# Designing a minibinder for a DUF7041 domain

How do you cover a surface that mixes greasy side chains with charged ones? Hydrophobic groups benefit from burial, while charges need water or a partner. That is the problem posed by a mostly helical site on a DUF7041 domain-containing protein from Araneoidea.

The target, possibly one domain of that protein: MDETKEMMNSNEQKFEANKVRVKIPPFWEEKPEIWFFQVEAQFSIVNINQEETKFNYLVAQLHPKFIENIWVIIQSNAKNKYSCAKSRLLSTFIESEKKALKNYLLESH

The starting 68-residue minibinder: SEEEIARRAERAKKMAKEIMRRAKEAGLNLTYEKALFAYNVFVRYRELTGEPSDSIDDAMDFLAELLN

Folding the sequences together gives this model.
């Protein structure tokens, strides 16, 4: 029973070594939904499913201004930090798009 | 899929025209390009908030709140 868990833990350490070779591109702030799609495809290919691991990859690719945006999540004890950070980053993007939309719609030209 | 992208694009064109019509009834003259952009932002907003919608009533509610 526990032999399978021990083999999985060894494979997780090998995946961690392989994660050093996985190059996730810098966060694409202009099209974050496409960036998340591409990154999550890479997670799927290498079987990265854990929230903590995905969160660490995300944080490593963020410019400091986005770290400030999610600082409360970084400091929290939440078990779903990746999902929370993704939602907050996407919400910040869409609020910026809504502001741009309002300005565009009210533009006389 | 390519088919799904084409269906969403065609629906967006139809909704942009309807947004123009309803906005004009409310005193706002939107160009087609502005209406199409507004609809696409609305659909994306609803997807990101976990409450997907592509209905004209919801799109008009979104615009009314945005422009209040």
């Amino acid at each position: 029973m526990d032999e399978t868990k021990e083999m999985m833990n060894s494979n997780e350490q090998k995946f961690e070594a392989n994660k050093v070779r996985v190059k996730i591109p810098p966060f694409w702030e202009e099209k974050p939904e496409i960036w998340f799609f591409q990154v999550e495809a890479q997670f799927s290919i290498v079987n990265i499913n854990q929230e903590e691991t995905k969160f660490n990859y995300l944080v490593a690719q963020l410019h400091p201004k986005f770290i400030e945006n999610i600082w409360v999540i970084i400091q929290s004890n939440a078990k779903n930090k990746y999902s929370c950070a993704k939602s907050r980053l996407l919400s910040t993007f869409i609020e910026s798009e809504k502001k741009a939309l309002k300005n565009y719609l009210l533009e006389s030209h | 899929s390519e088919e799904e992208i084409a269906r969403r694009a065609e629906r967006a064109k139809k909704m942009a025209k309807e947004i123009m019509r309803r906005a004009k009834e409310a005193g706002l003259n939107l160009t087609y390009e502005k209406a199409l952009f507004a609809y696409n932002v609305f659909v994306r907003y609803r997807e990101l908030t976990g409450e997907p919608s592509d209905s004209i009533d919801d799109a008009m509610d979104f615009l009314a709140e945005l422009l209040n």

All structures and outcomes here are computed rather than measured.

## F37R

Can arginine replace an aromatic ring on binder helix 2? F37R ranks better and is kept. Phenylalanine touches target L101 and Y104, whereas arginine retains only Y104. Binder K34 gains a hydrogen bond to the backbone of target L105, which may account for the improvement.

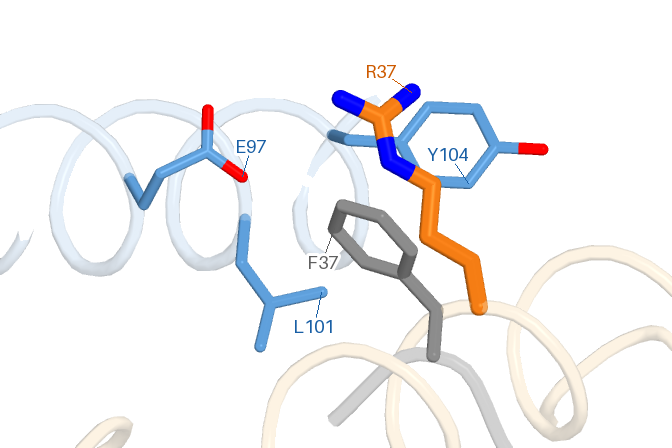
F37R near target E97, L101 and Y104, with the old side chain gray, the new one orange and target residues blue. Here and below, any dashes link polar atoms that lie close in one sampled model; the discussion ignores those that don't recur across predictions.

## R37S, A38H, Y45D and L66K

What if the binding face becomes more polar? This design scores far below the best design so far and cannot be placed reliably. Binder Y45 and L66 previously covered target I94 and L101, respectively. Burying charges there is probably costly, though no mutation is isolated.

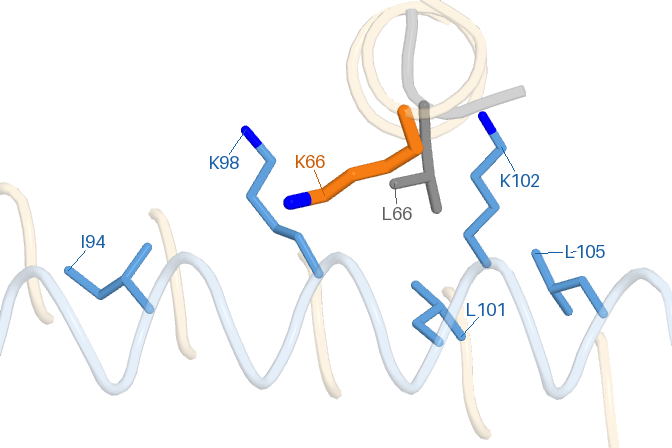
L66K laid onto the earlier pose, near target K98, L101 and K102.

## M20Q and L48M

What about losing a methionine in helix 1 and adding one in helix 2? Predicted affinity increases, and both mutations carry forward. Position 20 makes no consistent target contact either way. M48 keeps leucine's contacts with target E33, F93 and I94 and adds L90, making its flexible chain the likelier contributor.

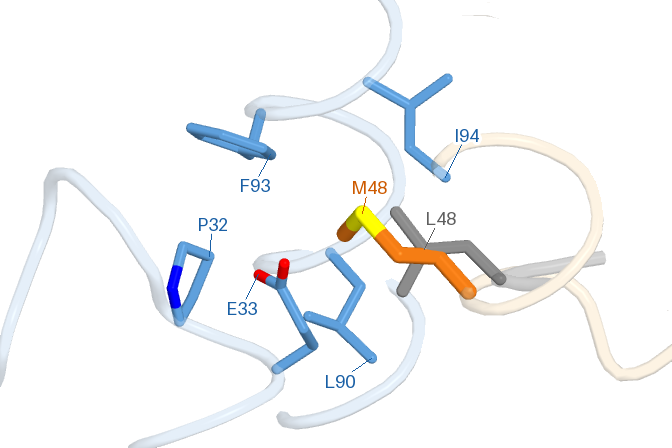
L48M among target E33, L90, F93 and I94.

## L30Y, E33D, K34R and R37N

How does remodelling the binder's loop and early helix 2 fare? It ranks far worse. Y30 reaches target L105 and H109, while D33 and N37 stay near target Y104. However, R34 leaves target L105, moving its backbone hydrogen bond to Y104, and binder A38 also loses L105. Those losses may outweigh the new contacts.

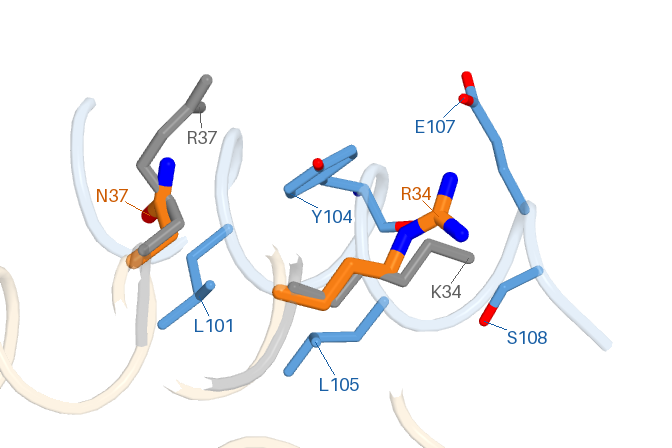
K34R and R37N beside target Y104, L105 and S108.

## A38I

Is a larger side chain useful midway along helix 2? A38I is predicted to be deleterious. Alanine touches target L101 and L105, but isoleucine touches only L105. Binder R37 picks up target L101 while binder L67 loses target L106, suggesting that the bulk shifts the fit in this setting.

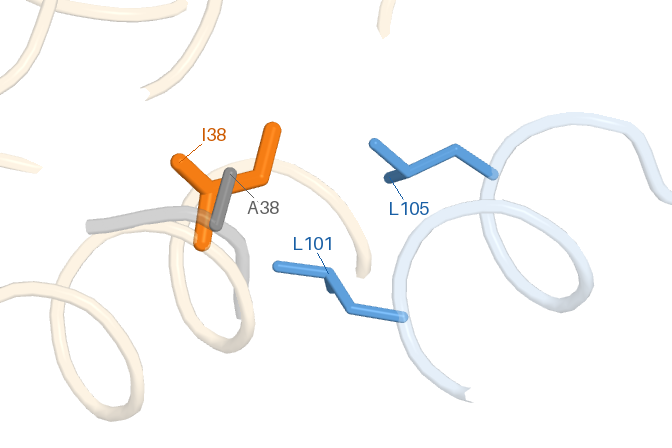
A38I next to target L101 and L105.

## M48E

Can position 48 carry a charge? M48E ranks far worse. Methionine's contacts with target E33, L90, F93 and I94 disappear, although binder L67 regains target L105. A carboxylate probably suits neither the hydrophobic patch nor the target's neighboring negative charge.

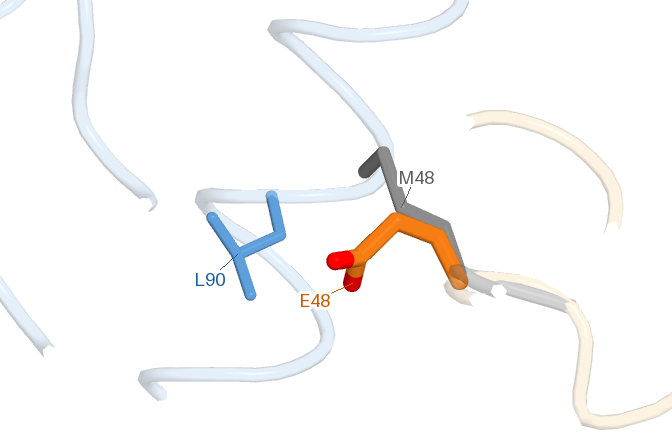
M48E near target L90, with the old binder laid onto the new pose.

## L30E and K34L

What happens with an acid in the loop and leucine at 34? Predicted affinity decreases sharply, leaving no dependable pose. Binder K34 had rested against target Y104 and L105 and hydrogen-bonded to the L105 backbone, a bond leucine's side chain cannot make. Putting glutamate near target L105 may add to the cost.

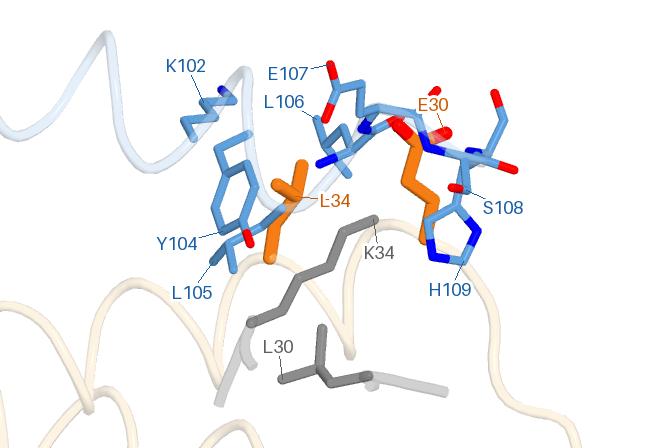
K34L and L30E laid onto the earlier pose, near target Y104, L105 and L106.

## L30V and E33K

How about a smaller loop residue and a charge reversal? The pair scores below the best design so far. Valine loses leucine's faint contact with target L105, although binder L67 gains that residue. Binder position 33 only brushes target Y104 either way, so the contacts offer little explanation.

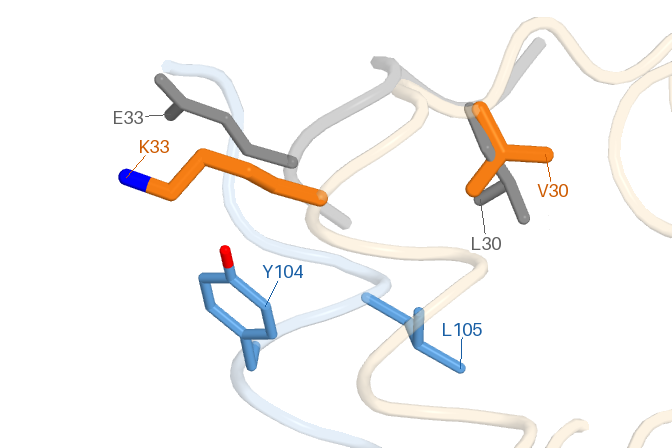
Binder E33K and L30V near target Y104 and L105.

## V41L and F62E

Does a larger residue at 41 go with an acid on helix 3? The combination is predicted to be beneficial and is kept. L41 maintains contact with target L101, while E62 trades packing against target K98 and L101 for a salt bridge to K98. Either mutation could help. Elsewhere, binder L30 settles against target L105, binder A38 loses target L101, and binder R44 loses a salt bridge to target E97.

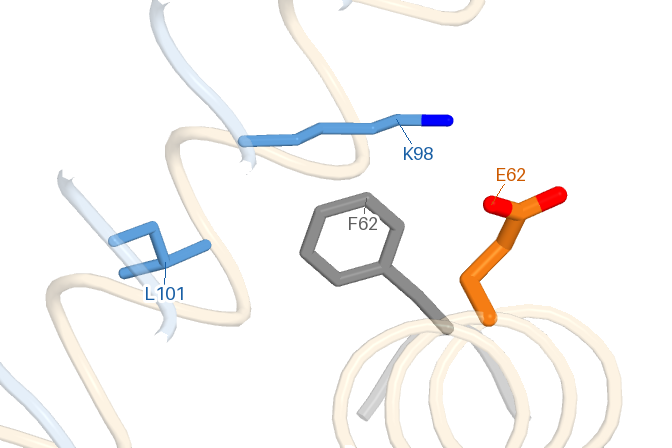
F62E beside target K98 and L101.

## L30F and A38I

Is there room for more bulk at both 30 and 38? This design ranks far worse, and its placement is uncertain. Binder L30 and A38 both already touched target L105, so enlarging them together may crowd it.

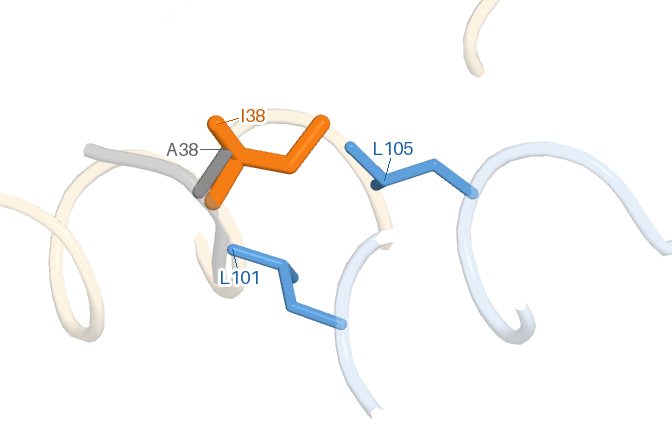
A38I laid onto the earlier pose, beside target L101 and L105.

## L30E and R44G

What if glutamate at 30 comes with glycine at 44? The design scores far below the best design so far, with no trustworthy pose. Glycine cannot reproduce R44's salt bridge to target E33, hydrogen bond to the target E30 backbone or packing against target F93, and it tends to destabilize helices. L30E, which replaces a hydrophobic neighbor of target L105, may share the blame.

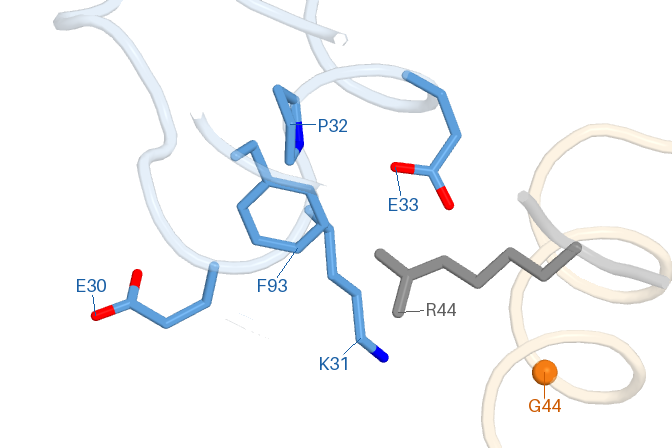
R44G laid onto the earlier pose, near target E30, E33 and F93.

## R37S and R44K

Can serine and lysine stand in for two arginines? Predicted affinity decreases. S37 still meets target Y104, and K44 preserves the salt bridge to target E33, but the contacts with target E30 and F93 are gone. Arginine's broad, flat tip may offer more at 44 than charge alone, though S37 could also matter.

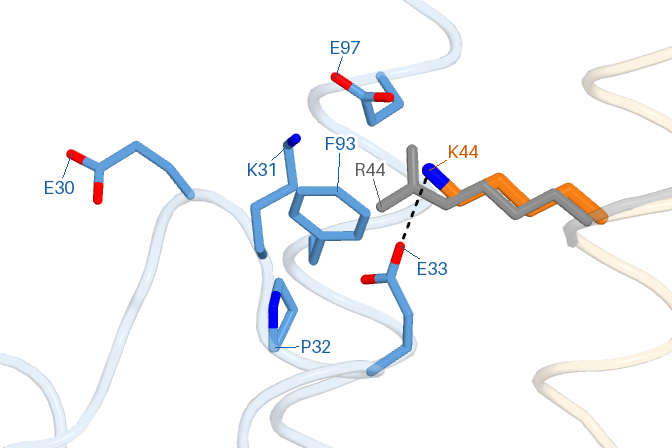
R44K beside target E30, E33 and F93.

## A38I, Y45I, M48I and E62F

What do three isoleucines and a restored phenylalanine do? Together they rank better, giving a new best design so far. I38 touches target L105, I45 keeps target I94 and K98 but drops E97, and I48 retains methionine's partners. F62 exchanges the salt bridge for packing against target K98 and L101.

Binder L30 and L67 lose target L105 and L106, respectively, and binder K34 loses a hydrogen bond to the target Y104 backbone. A better overall hydrophobic fit may compensate. A38I ranked worse alone, so either its effect depends on its neighbors or the other mutations outweigh it.

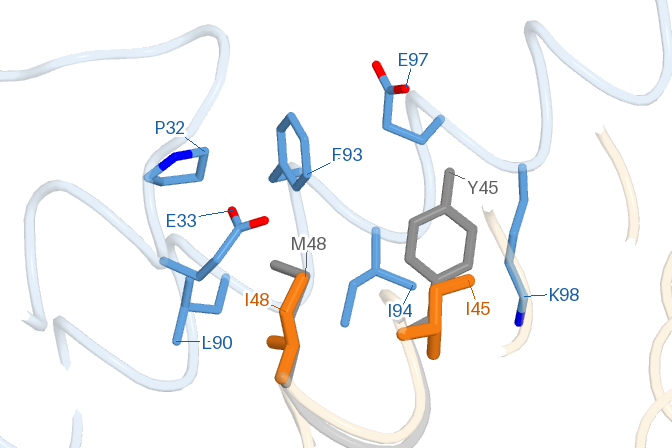
M48I and Y45I against target L90, F93, I94 and K98.

## E33A, R37L, L41V and L63I

What about removing two charges and reshaping two aliphatic residues? The set is predicted to be deleterious. Binder L37 and I38 gain target L101, but V41 loses target E97, and A33 and I63 give up marginal contacts. Binder K34 also loses its hydrogen bond to the target L105 backbone, a plausible contributor.

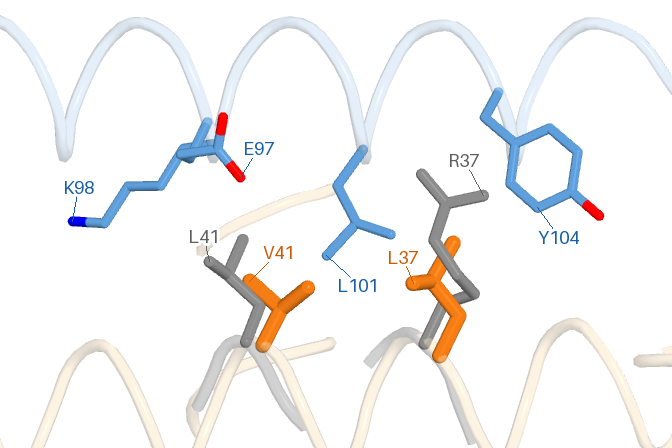
L41V and R37L near target E97, L101 and Y104.

## E33M

Does binder position 33 need its charge? E33M is predicted to be neutral and is not carried forward. Both side chains merely graze target Y104, consistent with a peripheral role.

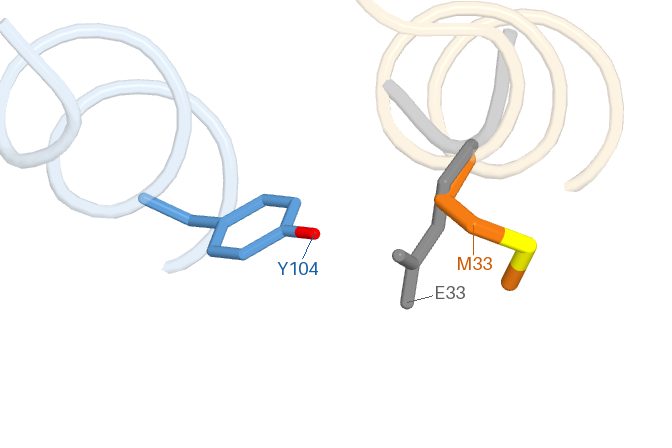
Binder E33M beside target Y104.

## F62Y

What does one added hydroxyl do on helix 3? F62Y ranks worse. Phenylalanine sits against target K98 and L101, while tyrosine hardly reaches either. The hydroxyl may displace the ring without supplying the salt bridge that glutamate could make.

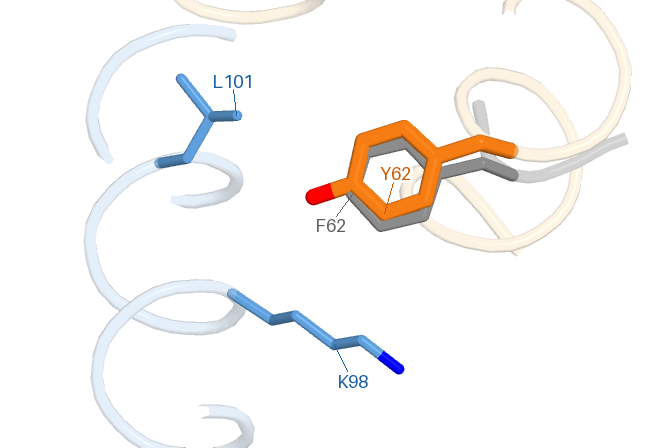
F62Y beside target K98 and L101.

## What the predictions favor

The best design overall carries M20Q, F37R, A38I, V41L, Y45I and L48I. It ranks far better than the start and has a confidently predicted interface.

Its sequence: SEEEIARRAERAKKMAKEIQRRAKEAGLNLTYEKALRIYNLFVRIREITGEPSDSIDDAMDFLAELLN

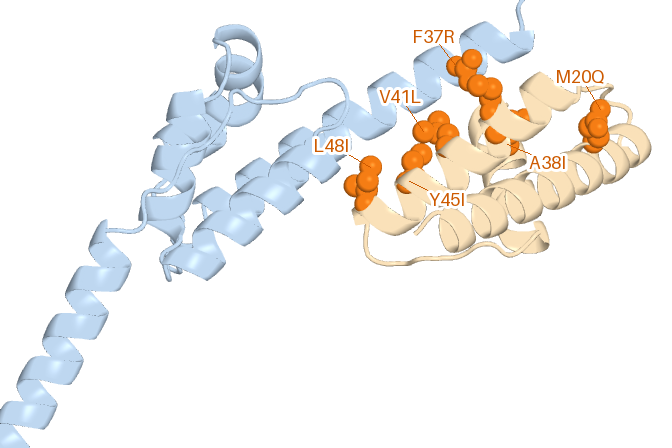
The final complex, with the target pale blue, the binder pale orange and side chains that differ from the start as orange spheres.

The predictions favor a hydrophobic stripe on binder helix 2. Aliphatic residues at 38, 41 and 45 cover target L105, L101 and I94, and methionine or isoleucine at 48 meets target L90, F93 and I94. From helix 3, F62 and L66 lie against target L101 and K98. Most of these choices arise in combination or go untested alone, so their individual worth is uncertain.

Long, basic side chains are favored around that stripe: lysine at 34 for the target L105 backbone, arginine at 37 beside target Y104, and arginine at 44 for target E30, E33 and F93. Binder position 33 accepts glutamate or methionine.

The predictions argue against an acid at 48, tyrosine at 62, enlarging 38 on its own, and combinations that replace binder L30, K34 or R44 or put charges at 45 and 66.